The binder, a nanobody, covered a mostly helical surface of a tetratricopeptide repeat protein from Chitinimonas, where leucine and phenylalanine side chains lay among polar and charged ones. All structures and binding effects here were predicted from modelled interfaces, not measured.

Target sequence: MGPWPGAAAVGEPLSSDTIRLLTEIGFAAAGRGLMAEAETIFSGLALLRPEAAFPYIGLAITRLNAGQPDEAVRVLERDGLSRCPGNIEIRVFLGLALRLARRGSESDKILLAVLAEAADHDAARLARALLGSP

Starting nanobody: QVQLQESGGGLVQAGGSLRLSCAGSGRTFSILVMAWFRQAPGKEREFVSSITWQSGHTVYRDSVKGRFTIARDNAANAVYLQMNSLKPEDTAVYYCAALDFLDMELYWGQGTQVTVSS

Modelled complex:
Amino acid sequence: MGPWPGAAAVGEPLSSDTIRLLTEIGFAAAGRGLMAEAETIFSGLALLRPEAAFPYIGLAITRLNAGQPDEAVRVLERDGLSRCPGNIEIRVFLGLALRLARRGSESDKILLAVLAEAADHDAARLARALLGSP
Amino acid sequence: QVQLQESGGGLVQAGGSLRLSCAGSGRTFSILVMAWFRQAPGKEREFVSSITWQSGHTVYRDSVKGRFTIARDNAANAVYLQMNSLKPEDTAVYYCAALDFLDMELYWGQGTQVTVSS
Repeated sequence: MGPWPGAAAVGEPLSSDTIRLLTEIGFAAAGRGLMAEAETIFSGLALLRPEAAFPYIGLAITRLNAGQPDEAVRVLERDGLSRCPGNIEIRVFLGLALRLARRGSESDKILLAVLAEAADHDAARLARALLGSP
Repeated sequence: QVQLQESGGGLVQAGGSLRLSCAGSGRTFSILVMAWFRQAPGKEREFVSSITWQSGHTVYRDSVKGRFTIARDNAANAVYLQMNSLKPEDTAVYYCAALDFLDMELYWGQGTQVTVSS
């Protein structure tokens, strides 16, 4: 998986460095279970970069860390894939969320489609692992 | 960035119990999920159980439900797999895995052998 987010426009209040810092803070908050803070940061980032995948992935991680895998599925399907159709990383996270929601057959369908379409993508390694293959 | 070390494998008779341990080190604050996988000779690696690091939410493979229990100790950066009522078909190398959400990498331990004799 490559580094999180792309650059913001130069000369605006939110530079590419600021976007990266906010993203790092958002993921740190998510990892510590600070759900309201993580949600605020990633919702803001989704407004700033609505066609980037990382804000929707961040919102999903926040829900997963809070033990809410069905909410993570909803965010990834309804917001993430709507804004980033076909995005491989979002689909792999959706597969993960579905497994954590005990919806394994739905997860398998999505993860197998990722492998068929994008076997060489960095995220394909995780898709294989979730399906039980190295 | 995450390093994993399994222990607790061994030889046990059918019906017996083992407790596997997996100690994590390095960057552990961004671990999303810890999991156990297993691989029998000539077979594909398969999911056994997982636990969400922050919430403790668990998932089990159907064939181990009621017999295996995954647990975590956040202070020790460790995950455990208590395996009861072991069967010969549980014989495999058991691997600990950790999913780090910052780099989206699944990190693996070296594996520990579990052999269940009838």

Numbering is sequential along each chain, with no antibody scheme applied. At the start, CDR3 lay against target F27, G31, I61, F93, L96 and L126 and formed a salt bridge with target R125. CDR1 and CDR2 reached target residues including L64, N65 and L100.

## Design 1: V59F

Note re V59F: predicted affinity for the target improved. In CDR2, V59 had rested on target L100. The larger phenylalanine kept that contact and also reached target R102, plausibly burying more surface. Elsewhere, binder F47, T52 and M104 gained contacts with target P134, L100 and V92, respectively. This became the working design.

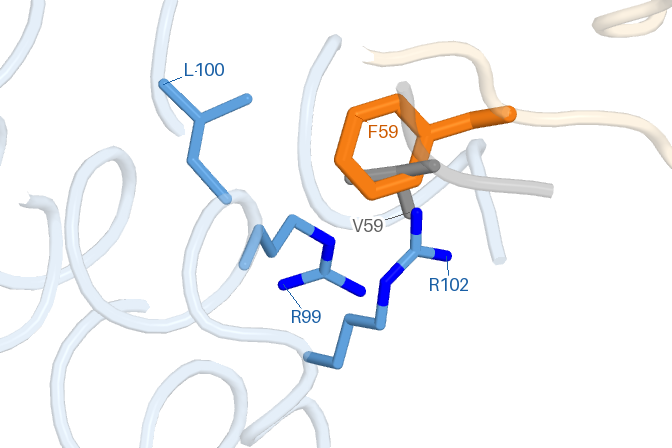
V59F, with the old side chain in gray, the new one in orange, and target R99, L100 and R102 in blue. Dashes in these pictures mark polar contacts in a single prediction; the text follows the consensus of the predictions, so the two can differ.

## Design 2: L106F

What L106F did to predicted binding was leave it about as it was. In the working design, this CDR3 leucine only grazed target A129, whereas phenylalanine lay against both L126 and A129. The added contact brought no clear benefit, and L106 stayed.

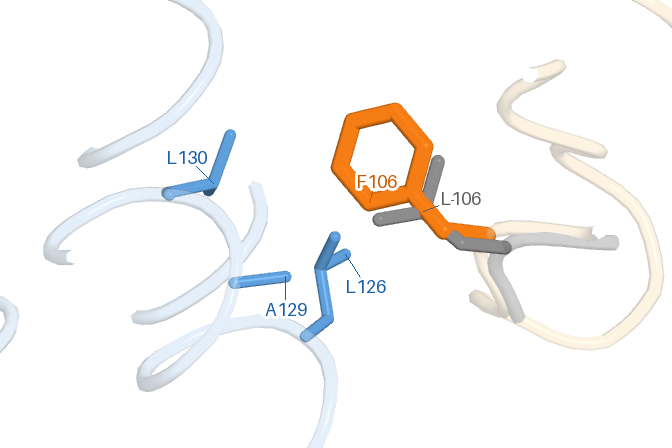
L106F beside target L126, A129 and L130.

## Design 3: F101Y/L102I/M104Y

In the F101Y/L102I/M104Y variant, the predicted interaction was greatly weakened. In CDR3, F101 had nestled among target F27, G31, I61 and F93, L102 against target F27, and M104 against target E89, V92, F93 and L126. The variant could not be placed reliably. New hydroxyls and altered shapes may have suited this largely nonpolar patch poorly, but no substitution was isolated, and none was kept.

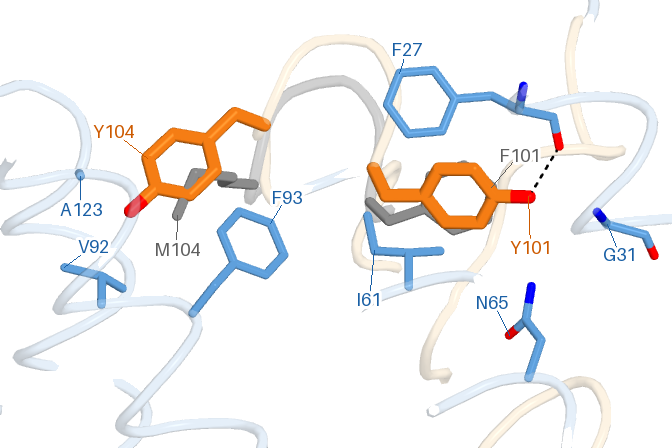
F101Y and M104Y with target F27, G31, I61, V92 and F93.

## Design 4: S55N

Note re S55N: predicted affinity fell sharply. S55 in CDR2 had only brushed target L64, N65 and G67, yet with asparagine the binder's position became uncertain. Such light contacts did not explain the loss. Serine stayed.

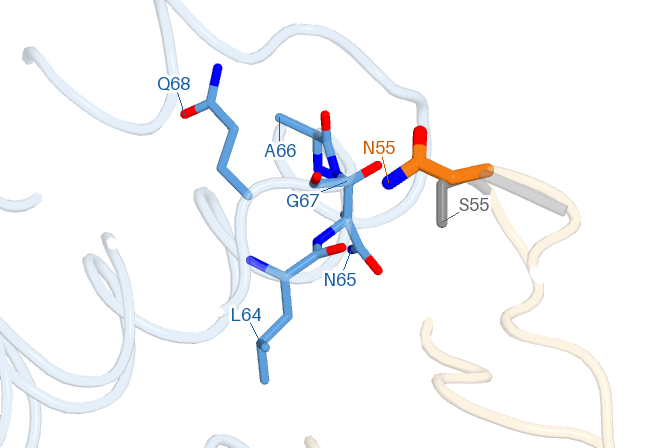
S55N laid onto the earlier design's pose, near target L64, N65 and G67.

## Design 5: Q54S

What Q54S did to modelled binding was weaken it severely. Q54 in CDR2 had hydrogen-bonded to the backbone of target G31 and leaned on target N65. No dependable arrangement emerged with serine, which may have been too short to reach either. The substitution was dropped.

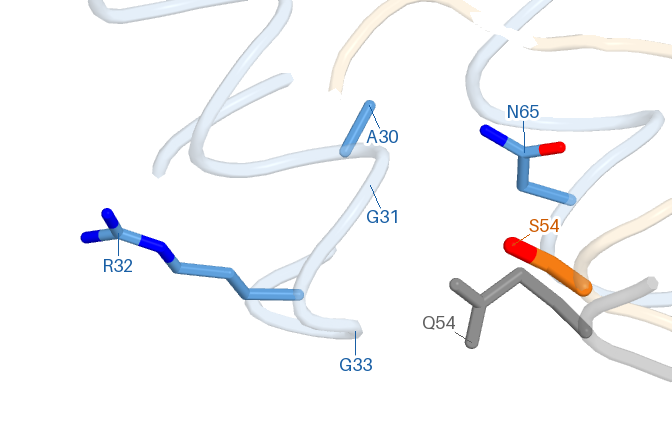
Q54S with target A30, G31 and N65.

## Design 6: S55G

In the S55G variant, the computed interaction was much weaker. Serine's faint contacts with target L64, N65 and G67 gave way to no consistent contact. Since both a larger and a smaller residue had fared badly, serine perhaps helped shape CDR2. It was retained.

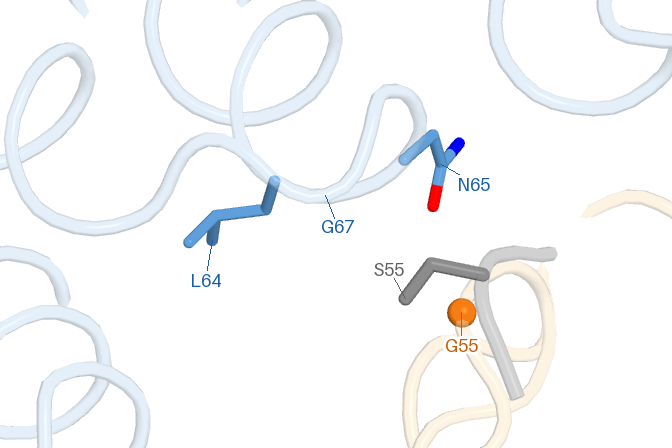
S55G near target L64, N65 and G67.

## Design 7: E105S

Note re E105S: expected affinity dropped steeply. E105 in CDR3 had formed the salt bridge with target R125. Short, neutral serine could not replace that pairing, a likely reason the binder lost its well-defined placement. Glutamate stayed.

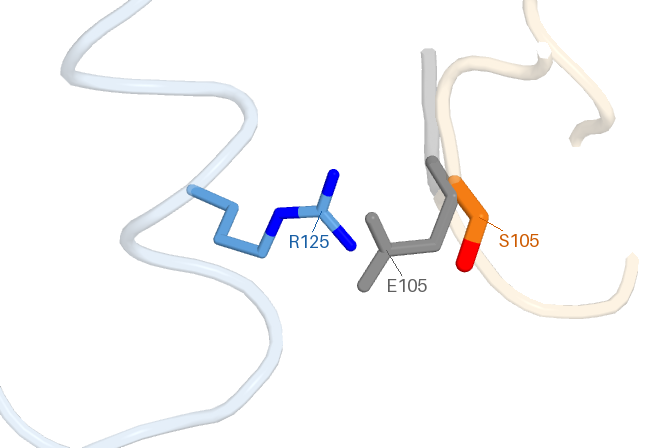
E105S with target R125.

## Design 8: T52R/S55P/L99F

What T52R/S55P/L99F did to predicted binding was weaken it greatly. In CDR2, T52 had touched target L100 and S55 had skimmed the surface around target N65. In CDR3, L99 had sat against target L96 and L126. The new complex was too uncertain to read. Added bulk or a proline-constrained loop could have been responsible, and all three substitutions were discarded.

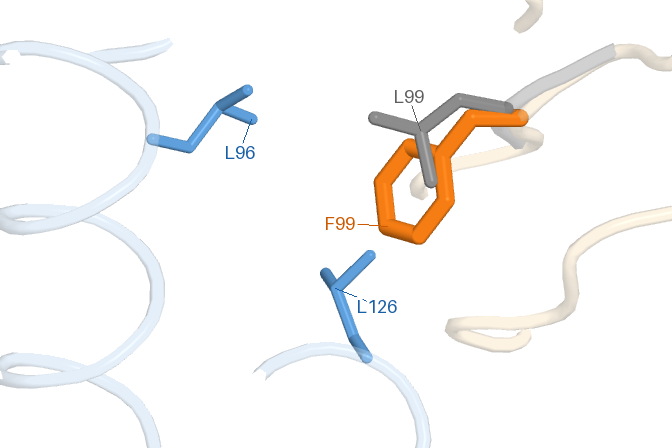
L99F laid onto the earlier design's pose, with target L96 and L126.

## Design 9: L99N/F101Q/L102Q

In the L99N/F101Q/L102Q variant, the modelled interaction was far weaker. These CDR3 residues had together covered target F27, G31, I61, F93, L96 and L126, and their replacements gave no trustworthy binding mode. Polar amides are costly to bury without hydrogen-bond partners, which probably counted against the set. The working design was unchanged.

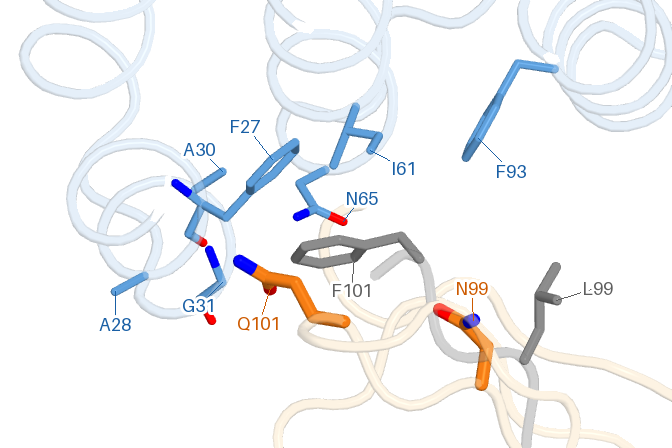
F101Q and L99N laid onto the earlier design's pose, with target F27, G31, I61 and F93.

## Design 10: T52F

Note re T52F: predicted affinity was much lower. Threonine had fitted against target L100, while phenylalanine left the complex poorly defined. A ring can suit a leucine neighbour, as at binder position 59, but this CDR2 site may have lacked room. T52 stayed.

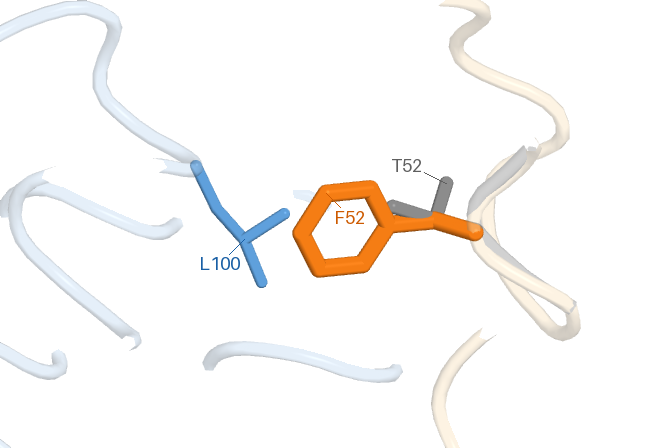
T52F laid onto the earlier design's pose, beside target L100.

## Design 11: L32M/Q54L/L102Y

What L32M/Q54L/L102Y did to computed binding was weaken it sharply. L32 in CDR1 had contacted target L64, Q54 in CDR2 target G31 and N65, and L102 in CDR3 target F27. With all three loops altered and no reliable structure, the loss could not be assigned to any one substitution. The set was dropped.

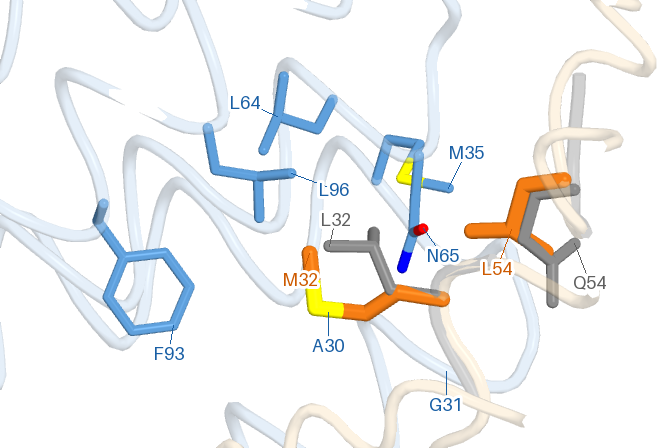
Q54L and L32M laid onto the earlier design's pose, with target G31, L64 and N65.

## Design 12: Q54R

In the Q54R variant, the predicted interaction was greatly weakened. Glutamine's contacts with target G31 and N65 gave way to an unsettled interface. Arginine's length and charge may have been hard to accommodate there, and it was not kept.

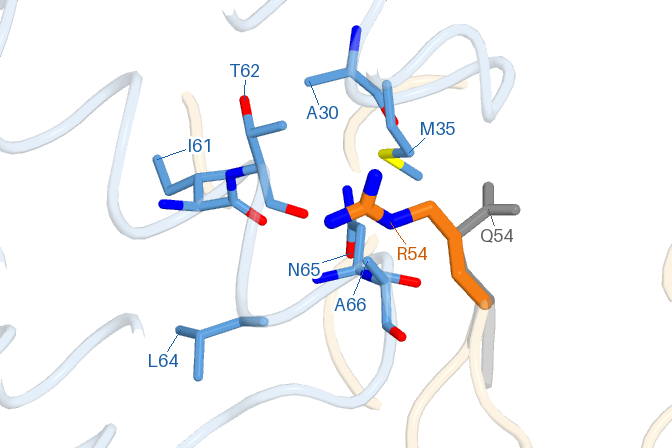
Q54R laid onto the earlier design's pose, near target A30, M35, I61 and N65.

## Design 13: S55K

Note re S55K: modelled affinity fell heavily. Where serine had lightly met target L64, N65 and G67, lysine yielded no credible placement. This again suggested a role for serine in loop shape, though the contacts could not establish one. S55 remained.

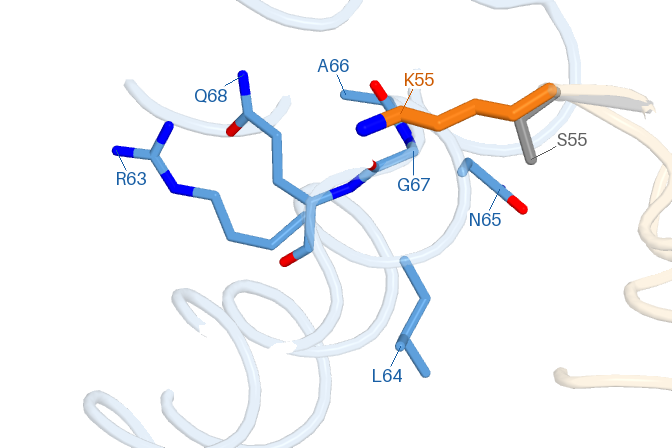
S55K laid onto the earlier design's pose, along target R63 to Q68.

## Design 14: Q54Y

What Q54Y did to expected binding was weaken it severely. No clear interface replaced the one in which glutamine met target G31 and N65. The rigid ring may have been too bulky for this spot, and the working design stood.

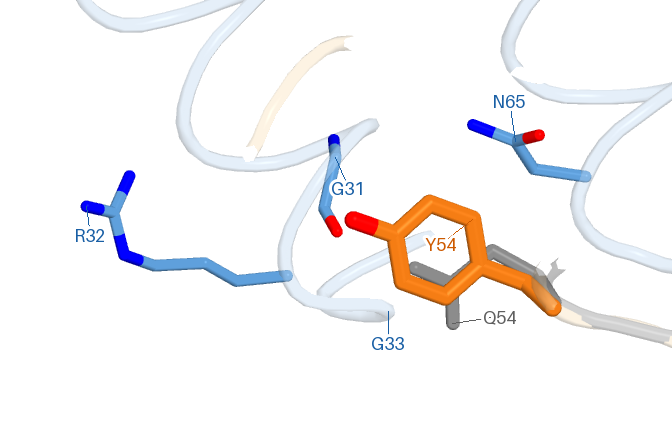
Q54Y laid onto the earlier design's pose, with target G31, R32, G33 and N65.

## Design 15: H57N

In the H57N variant, the predicted interaction was strengthened. H57 in CDR2 had lain against target G67, whereas asparagine made no lasting target contact. Meanwhile, binder Q54 gained a hydrogen bond to the backbone of target A30. The benefit may have been indirect, with the smaller residue letting the loop settle. The working design now carried V59F/H57N.

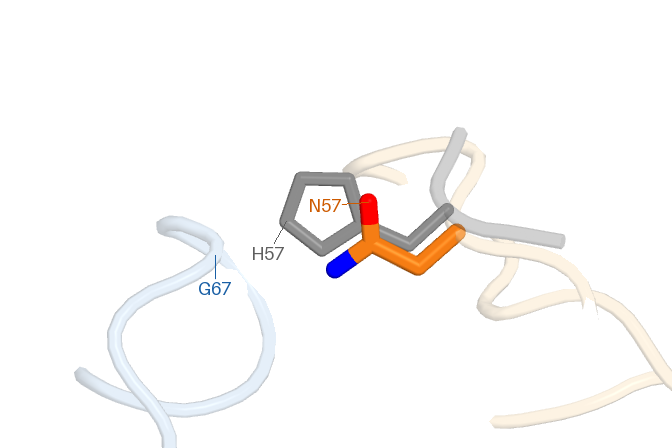
H57N with target G67.

## Design 16: V33I/Q54L/M104R

Note re V33I/Q54L/M104R: predicted affinity improved. In CDR1, V33 had scarcely reached target L100, and the larger isoleucine sat against it. Binder L54 lost glutamine's hydrogen bonds to the backbone of target A30 and G31 but still leaned on N65. In CDR3, R104 gave up methionine's contacts with target V92 and L126, kept F93, and turned simple contact with E89 into a salt bridge.

Closer packing and charge pairing were plausible gains, but no substitution could be credited alone. Q54L had also appeared in design 11, so leucine was tolerated in this setting without being shown to help. All three entered the working design.

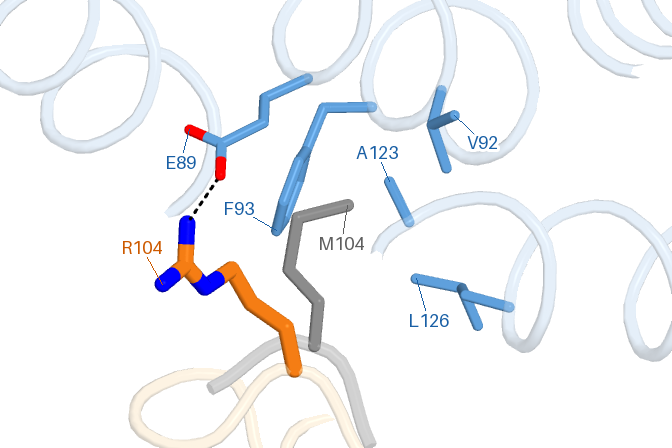
M104R with target E89, V92, F93 and L126.

## Design 17: R104N

What R104N did to modelled binding was weaken it greatly. Arginine had paired with target E89 and lain along F93, and with asparagine the binder could not be positioned with confidence. Neutral methionine had served here earlier, so lost reach and nonpolar contact probably mattered alongside charge. R104 stayed.

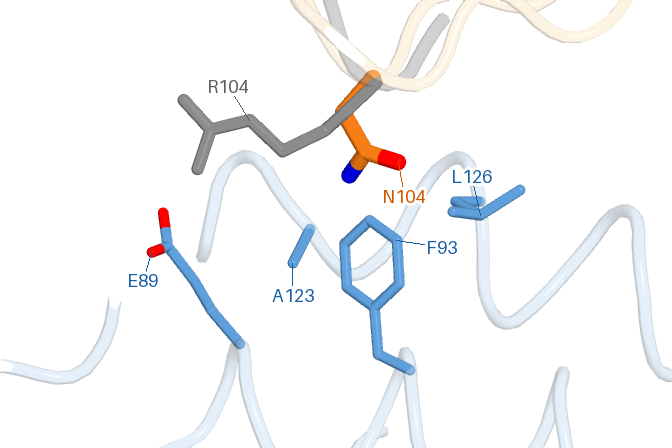
R104N laid onto the earlier design's pose, with target E89, F93, A123 and L126.

## What the predictions favored

The best design was design 16, carrying V33I/Q54L/H57N/V59F/M104R. It was predicted to bind far better than the starting nanobody, with a confidently modelled interface.

Final sequence: QVQLQESGGGLVQAGGSLRLSCAGSGRTFSILIMAWFRQAPGKEREFVSSITWLSGNTFYRDSVKGRFTIARDNAANAVYLQMNSLKPEDTAVYYCAALDFLDRELYWGQGTQVTVSS

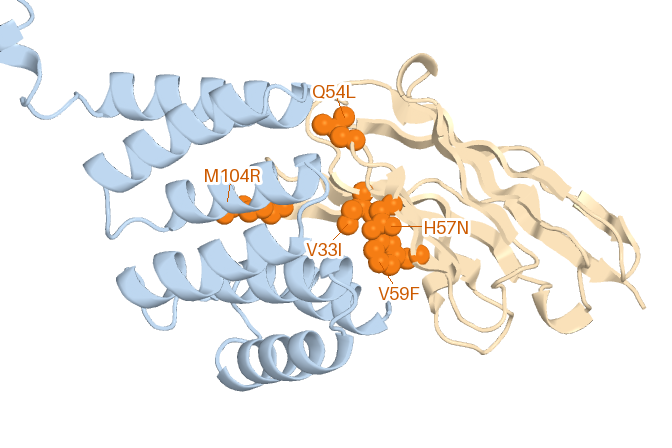
The final complex, with the target pale blue, the binder pale orange, and side chains that differ from the start as orange spheres.

The predictions favored a hydrophobic CDR3 core, with binder L99, F101 and L102 covering target F27, I61, L96 and L126. Beside it they favored long, charged side chains, binder R104 for target E89 and binder E105 for target R125. Around target L100, the preferred binder combination was an aromatic at 59, isoleucine at 33 and a compact threonine at 52. Elsewhere in CDR2, it was serine at 55, asparagine at 57 and a medium-sized residue at 54, either glutamine or, in the final combination, leucine.

They argued against making the CDR3 core polar, putting short polar residues at binder 104 or 105, adding bulk at 52, replacing S55, or placing serine, arginine or tyrosine at 54.